The binder covers a largely helical surface of a DUF7673 domain-containing protein from Gammaproteobacteria, where acidic and polar side chains lie alongside a tryptophan and an arginine. All structures and outcomes described here are computed from predicted interfaces, not measured.

Target sequence: MATVTMDSTTRQALERLIAVALRDTGQSRRCADFLLAWHNAGENGGLDLTTLWGMDEELASACGVVFLWIASHRAYPEDLGYGDDLQRIWALWRSGE

Starting antibody Fv: VH: QVQLQESGPGLVKPSETLSLTCTVSGFSDNIRGWHWVRQAPGKGLEWLGVIYLGGVTKYNTPFTSRLTISVDTSKNQFSLKLSSVTAADTAVYYCARNDLYDIGHWGQGTLVTVSS VL: EIVLTQSPDFQSVTPKEKVTITCRASQSILVLLHWYQQKPDQSPKLLIKHAKKLESGIPSRFSGSGSGTDFTLTINSLEAEDAATYYCQQMFNYPYTFGQGTKLEIK

Co-folded model of the target and the binder:
């Protein structure tokens, strides 16, 4: 598989979602739900699209930006350098389930 | 069933480059990347680094100047090159599979001896 | 770098007894700790993932507990085949690290 690149605008949106997901709020859980569904929906659950309605506009917009990028690129967060971030997000929001 | 097999020369001279290949058979959608781990005789496990399927690598700090991990997806192979080896690099070298949240599948290991 | 310190380094044990091995992390690693068993001349085998989840095919006499900095591997009713070296490993932050190992021998 060829090296995957992500434009700076999308990367900023993704990093914002990751930063929020690593916190302990309801917005954090919603960002984590988005990211973990991308990581593996079978293990972590799929994304209920109405989750976006409970997100701050900035964060919902970031989900939209990342979603469109995922639609055209076959890659996981590890392929972009975010492997340990996703491990920690999973530990915070799924490991107890 | 996914299986891993290390291969390469068992003897390498000091100052030369240690080069190993991990060949993978089988497939799983959960695979995210591949690790290299080594174990000097009578010692514990030492993580060397990881390569993810998109080509991103992370290396353990002492090895950042000497270690290269690469992938050849057309051959289902992952390689390790460790330059400027000394006797301290004598070890059994393992490749191991990174699934989503753990490292659960390991090769059998290959002993590499660094000796003149 | 996250240091994992295991205790004890070595233990000689009698079959059917309970064995406890500890792993202490130099900082919180949440539950991102795994336990491996390694028998002589074999590759490591994953026993327990994420502190407490038993890997498929591992006997139920093995269990794990803990979160944060303090973790325990327990073998209830030790069997002769459990003579091995046990390692903890963290996947919280790069570089990933292993504990120094605990060797169990059968009396």
């Amino acid at each position: 598989m060829a090296t995957v690149t992500m434009d700076s605008t999308t990367r900023q949106a993704l990093e914002r979602l990751i930063a929020v997901a690593l916190r302990d709020t309801g917005q954090s859980r919603r960002c984590a739900d988005f990211l973990l569904a991308w990581h593996n929906a079978g293990e972590n659950g799929g994304l209920d699209l109405t989750t976006l309605w409970g997100m701050d506009e900035e964060l919902a917009s970031a989900c939209g930006v990342v979603f469109l990028w995922i639609a055209s690129h076959r890659a996981y967060p590890e392929d972009l350098g975010y492997g340990d971030d996703l491990q920690r997000i999973w530990a915070l929001w799924r490991s107890g389930e | 069933q996914v299986q891993l097999q290390e291969s390469g020369p068992g003897l390498v001279k000091p100052s030369e480059t240690l080069s190993l290949t991990c060949t993978v058979s089988g497939f799983s959608d959960n695979i995210r990347g591949w690790h290299w781990v080594r174990q000097a005789p009578g010692k514990g496990l030492e993580w060397l680094g990881v390569i993810y399927l998109g080509g991103v690598t992370k290396y353990n700090t002492p090895f950042t100047s000497r270690l290269t991990i690469s992938v050849d997806t057309s051959k289902n192979q992952f390689s390790l090159k460790l330059s400027s080896v000394t006797a301290a690099d004598t070890a059994v070298y393992y490749c191991a599979r990174n699934d989503l949240y753990d490292i659960g599948h390991w090769g059998q290991g290959t002993l590499v001896t660094v000796s003149s | 770098e996250i240091v994992l310190t295991q205790s004890p380094d070595f233990q000689s044990v009698t079959p059917k007894e309970k064995v406890t091995i500890t792993c202490r992390a130099s900082q919180s690693i949440l539950v991102l700790l795994h336990w491996y068993q390694q028998k002589p001349d074999q590759s490591p085998k994953l026993l327990i993932k994420h502190a407490k989840k038993l890997e498929s095919g591992i006997p139920s006499r093995f269990s794990g507990s803990g979160s944060g900095t303090d973790f325990t591997l327990t073998i209830n009713s030790l069997e002769a085949e459990d003579a091995a070296t046990y390692y903890c490993q963290q996947m919280f932050n790069y570089p990933y690290t292993f504990g120094q190992g605990t060797k169990l021998e059968i009396k």

Binder residues are marked HC (heavy chain) or LC (light chain), and unmarked residues belong to the target. Numbering is sequential along each chain. Each mutant is made from and compared with the running best, initially the starting design.

## Mutant 1: HC 56 and 102

HC Val56Thr with HC Asp102Ser leaves the modelled interface about the same. The CDR-H2 threonine keeps valine's contact with Asp79 and adds a hydrogen bond to its backbone, without evident gain. HC 102, in CDR-H3, has no steady partner in either form.

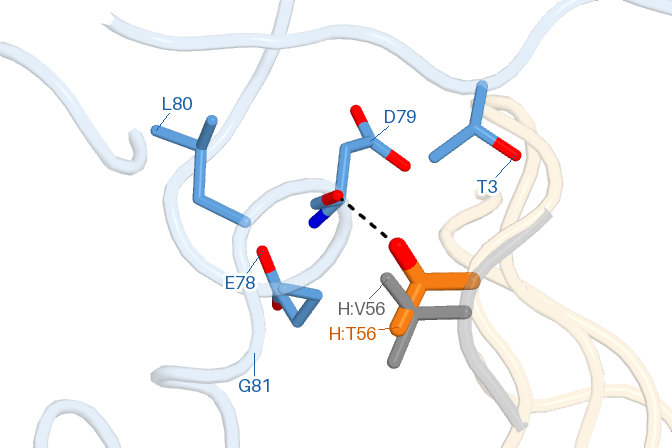
HC Val56Thr near Glu78, Asp79 and Leu80, with the old side chain gray, the new one orange and target residues blue. Here and below, any dashes link polar atoms that lie close in one sampled model; the text counts only contacts that most of the models share.

## Mutant 2: HC 100 and LC 50

HC Leu100His with LC His50Ile is predicted to diminish binding greatly. The CDR-H3 histidine still meets Asn40 and Glu43 but loses leucine's backbone hydrogen bond to Gln87. In CDR-L2, isoleucine stays against Trp90, though a branched side chain may suit the flat indole less well than a ring.

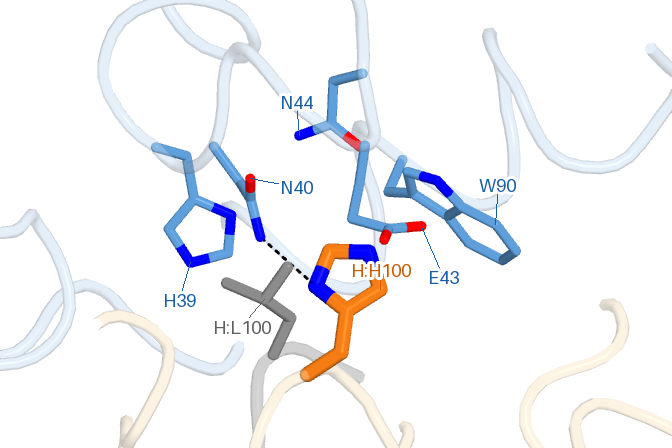
HC Leu100His near Asn40 and Glu43.

## Mutant 3: HC 54 and LC 32

With HC Gly54Ser and LC Leu32His, the modelled interface deteriorates sharply. Originally, the glycine backbone bonds to Asp79, and the CDR-L1 leucine nestles among Gln87, Arg88, Trp90 and Ala91. The mutant cannot be placed reliably on the target, so a poor fit of polar histidine there remains conjecture.

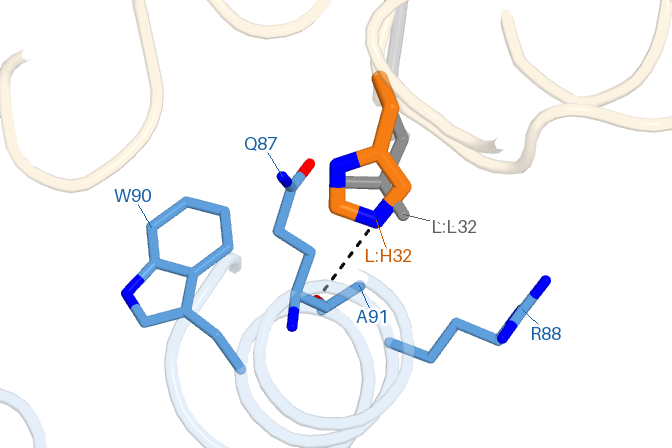
LC Leu32His among Gln87, Arg88, Trp90 and Ala91.

## Mutant 4: HC 54 and 101

Pairing HC Gly54Ser with HC Tyr101Phe is predicted to diminish binding severely. Serine preserves and extends the contact with Asp79. Phenylalanine remains against His39 and Trp90 and reaches Leu86 and Gln87, but loses tyrosine's hydrogen bonds to His39 and Asn44. The missing hydroxyl is the likelier cause.

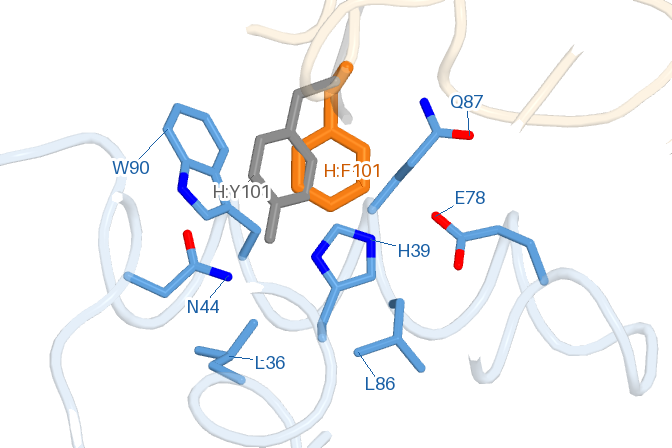
HC Tyr101Phe near His39, Asn44 and Trp90.

## Mutant 5: HC 29 and LC 50

HC Asp29Leu and LC His50Val make the modelled interface deteriorate greatly. Valine retains contact with Trp90, while leucine gives up aspartate's faint touch on Tyr76. Nearby, HC Ile31 meets Tyr76, and HC Arg32 loses its bond to the His39 backbone and its packing against Tyr76 and Glu78, suggesting a disturbed CDR-H1.

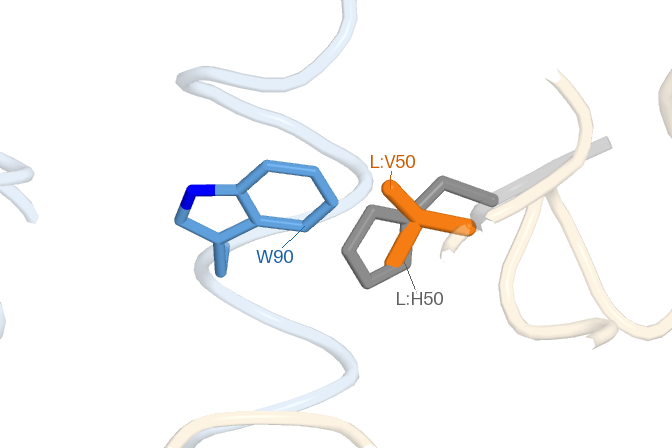
LC His50Val beside Trp90.

## Mutant 6: HC 52 and LC 96

HC Tyr52Val with LC Tyr96Gly is predicted to diminish binding steeply. Valine still reaches Glu78 and adds Asp79, but HC Gly54 and HC Val56 lose their hold on Asp79. Glycine removes light CDR-L3 contacts with Asp84 and Gln87. Either ring may help support its loop.

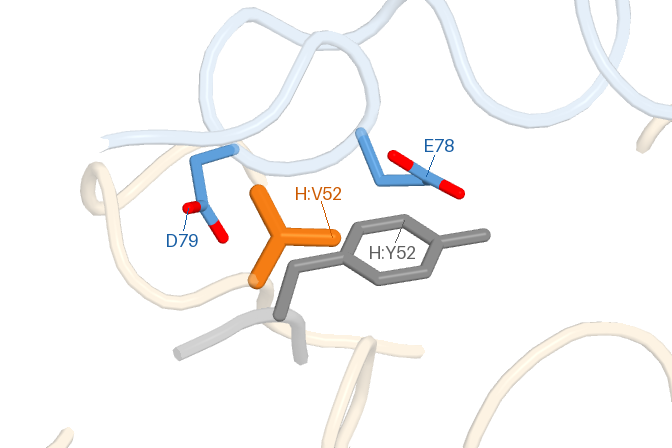
HC Tyr52Val beside Glu78 and Asp79.

## Mutant 7: LC 91 and 92

Under LC Met91Ser and LC Phe92Asp, the modelled interface deteriorates. Serine grazes Gln87, as methionine does. Aspartate keeps the backbone hydrogen bond to Arg88 but trades ring packing for a salt bridge. An exposed charge pair may not repay the loss of a surface covering the arginine.

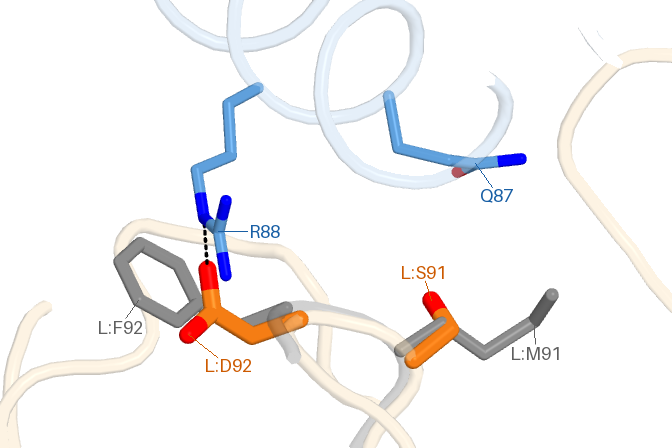
LC Phe92Asp and LC Met91Ser beside Gln87 and Arg88.

## Mutant 8: HC 32 and 100

HC Arg32Ser plus HC Leu100Phe is predicted to diminish binding markedly. Serine forfeits arginine's salt bridge to Glu78, its bond to the His39 backbone and its contact with Tyr76, probably for lack of reach and charge. Phenylalanine gains Asn44 and Trp90 but loses the backbone bond to Gln87.

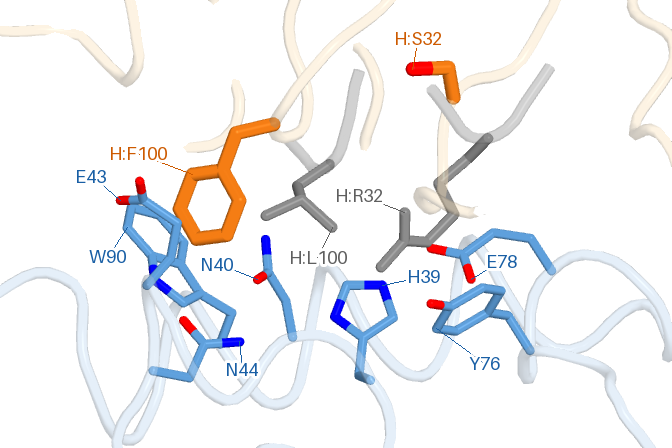
HC Leu100Phe and HC Arg32Ser near His39, Asn40, Glu43 and Glu78.

## Mutant 9: LC 30 and 92

With LC Leu30Gly and LC Phe92Leu, the modelled interface deteriorates badly. Glycine abandons the nonpolar patch of target residues Ala91 and Leu92. The new leucine lies against Arg88 without the backbone hydrogen bond, and the HC Arg32 salt bridge to Glu78 also disappears. These losses cannot be weighed separately.

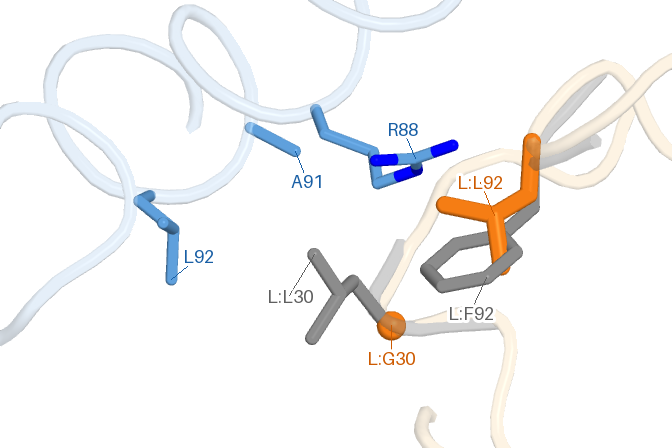
LC Phe92Leu and LC Leu30Gly near target Arg88, Ala91 and Leu92.

## Mutant 10: LC 92 and 93

LC Phe92Tyr with LC Asn93Ser is predicted to boost binding, and this mutant becomes the running best. Tyrosine preserves the packing and backbone bond at Arg88. Serine hydrogen-bonds to that arginine, which asparagine only brushes, so its short hydroxyl side chain may be better placed.

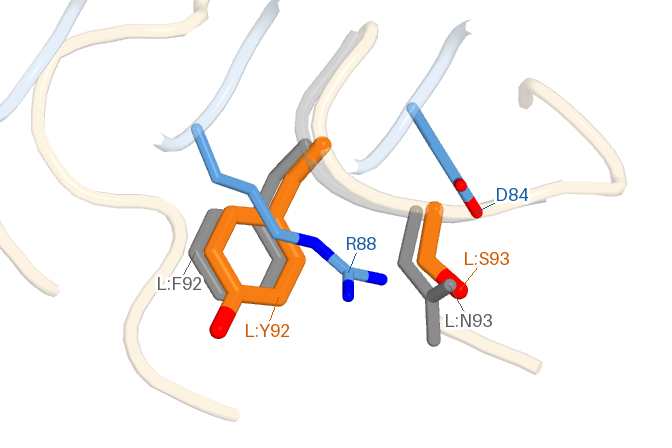
LC Phe92Tyr and LC Asn93Ser near Asp84 and Arg88.

## Mutant 11: LC 92 and 93

LC Tyr92Gln with LC Ser93Arg is predicted to diminish binding. Glutamine maintains tyrosine's contacts with Arg88, but the new arginine replaces serine's hydrogen bond with a positive charge close to that same residue. Repulsion is a plausible explanation.

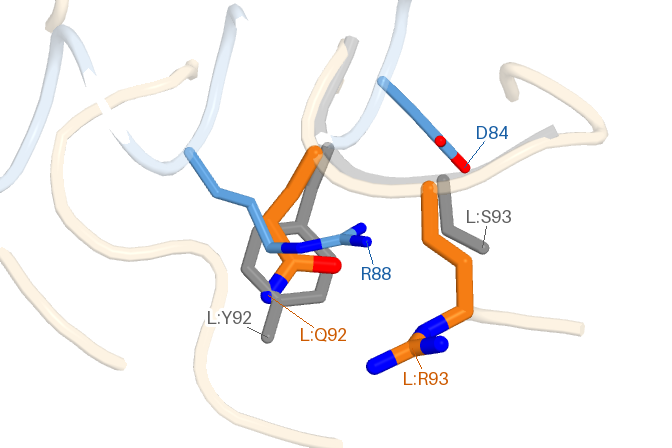
LC Tyr92Gln and LC Ser93Arg near Asp84 and Arg88.

## Mutant 12: HC 54 and LC 30

HC Gly54Ser and LC Leu30Ile leave predicted binding essentially unchanged. Serine exchanges a backbone bond to Val4 for packing and adds contact with Asp79, while isoleucine covers the same nonpolar patch as leucine. This tolerance of serine points to its partner substitutions as the main liabilities in mutants 3 and 4.

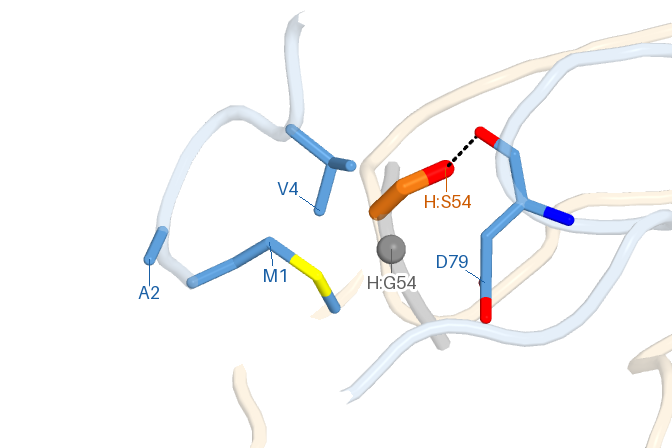
HC Gly54Ser near Val4 and Asp79.

## Mutant 13: HC 54 and LC 50

With HC Gly54Tyr and LC His50Met, the modelled interface holds steady. Tyrosine spreads over Ala2, Thr3, Val4, Ala75 and Asp79 and bonds to the Arg74 backbone, but glycine's backbone bonds are lost, perhaps cancelling the gain. Flexible methionine maintains the Trp90 contact, suggesting that a ring is not essential there.

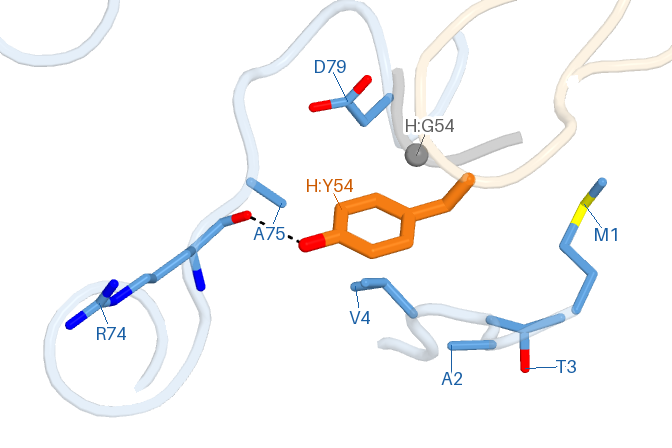
HC Gly54Tyr near Val4, Arg74 and Asp79.

## Mutant 14: HC 29 and LC 94

With HC Asp29Glu and LC Tyr94Thr, the modelled interface improves, and both join the running best. Where tyrosine merely rests against Asp84, threonine hydrogen-bonds to it through backbone and side chain, a good match for a carboxylate. LC Tyr96 also bonds to Asp84, and LC Met91 replaces HC Leu100 in bonding to Gln87. Neither residue at HC 29 holds a steady contact, making threonine the likelier contributor.

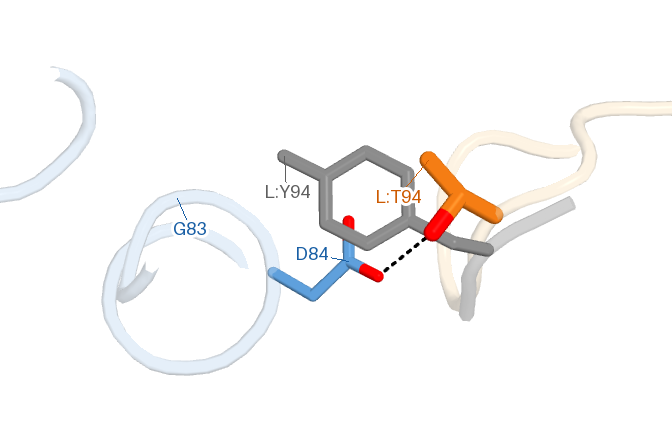
LC Tyr94Thr beside Gly83 and Asp84.

## Mutant 15: HC 56 and LC 91

HC Val56Leu with LC Met91Ser is predicted to boost binding, and both are carried forward. The contacts do not readily explain this: leucine only skims Glu78 through Gly81, and serine loosens methionine's hold on Gln87. HC Leu100 regains its Gln87 bond, and HC Leu53 and LC Thr94 gain packing. However, the HC Arg32 salt bridge and the hydrogen bonds from LC Ser93 and LC Tyr96 disappear.

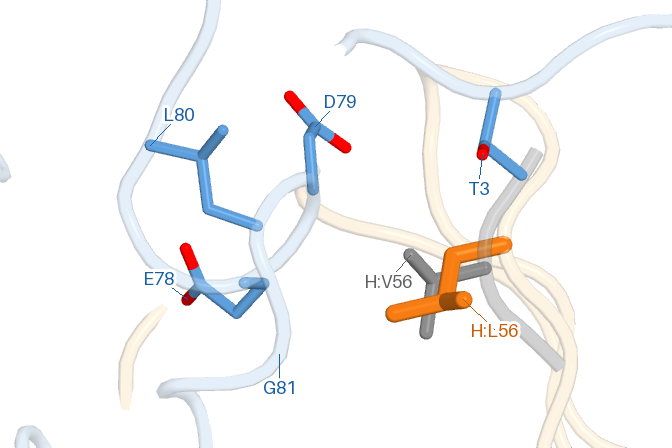
HC Val56Leu near Asp79, Leu80 and Gly81.

## Mutant 16: HC 30 and 56

HC Asn30Gln plus HC Leu56Ser makes little difference to predicted binding. The longer glutamine loses asparagine's hydrogen bond to Asn40, and serine, like leucine, only brushes Glu78 and Asp79. Neither position appears critical in this background.

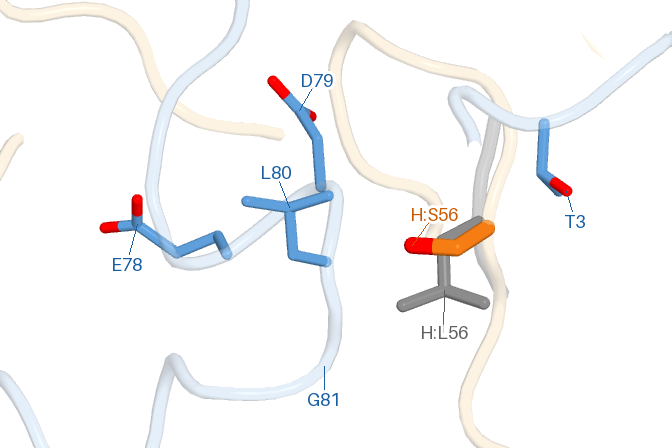
HC Leu56Ser near Glu78 and Asp79.

## Mutant 17: HC 29 and LC 94

With HC Glu29Asp and LC Thr94Tyr, the modelled interface deteriorates. This reverses mutant 14: tyrosine still touches Asp84, but the hydrogen bonds are gone. HC 29 stays marginal near Asn40, again suggesting that bonding to Asp84 makes the difference.

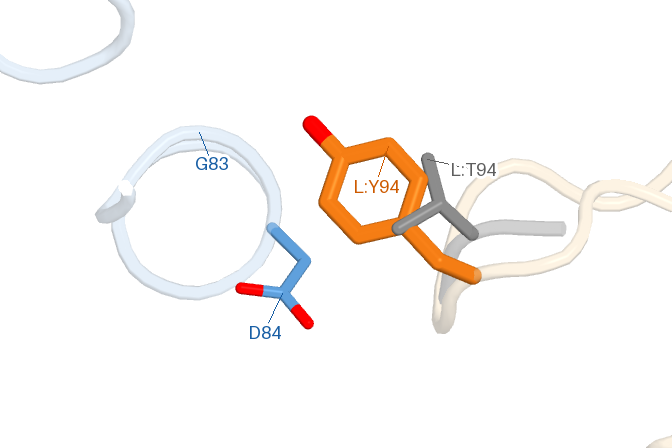
LC Thr94Tyr beside Gly83 and Asp84.

## The resulting design

The overall best is mutant 15, whose modelled interface is confidently predicted and improves greatly on the start. It carries HC Asp29Glu, HC Val56Leu, LC Met91Ser, LC Phe92Tyr, LC Asn93Ser and LC Tyr94Thr.

Final sequence: VH: QVQLQESGPGLVKPSETLSLTCTVSGFSENIRGWHWVRQAPGKGLEWLGVIYLGGLTKYNTPFTSRLTISVDTSKNQFSLKLSSVTAADTAVYYCARNDLYDIGHWGQGTLVTVSS VL: EIVLTQSPDFQSVTPKEKVTITCRASQSILVLLHWYQQKPDQSPKLLIKHAKKLESGIPSRFSGSGSGTDFTLTINSLEAEDAATYYCQQSYSTPYTFGQGTKLEIK

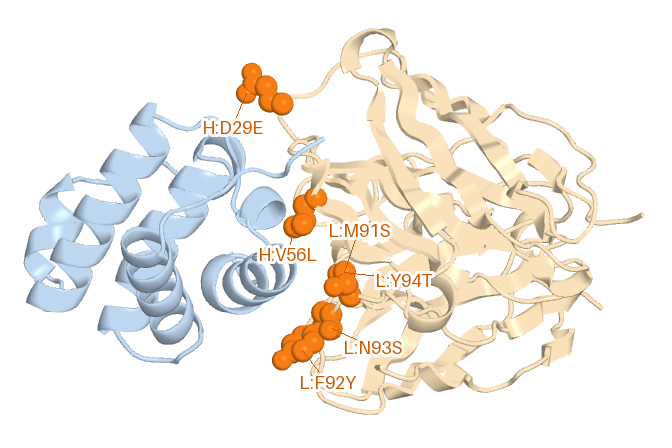
The final complex, with the target pale blue, the binder pale orange and side chains that differ from the start as orange spheres.

Because the substitutions come in pairs, preferences at single positions are inferences. On the light chain, the predictions favor a small hydrogen-bonding residue at LC 94 facing Asp84, which also forms a salt bridge with HC Lys58. Around Arg88, they favor an aromatic ring at LC 92 and a small neutral residue at LC 93, with aliphatic side chains at LC 30 and LC 32 covering the helix near Ala91.

On the heavy chain, they favor tyrosine at HC 101 for His39 and Asn44, leucine at HC 100 for Asn40 and Glu43, and arginine at HC 32 with tyrosine at HC 52 around Glu78. HC 54 and HC 56 are more permissive. The predictions disfavor positive charge beside Arg88, aspartate in place of the ring that covers it, valine or isoleucine against Trp90, and cutting LC Leu30 or LC Tyr96 back to glycine.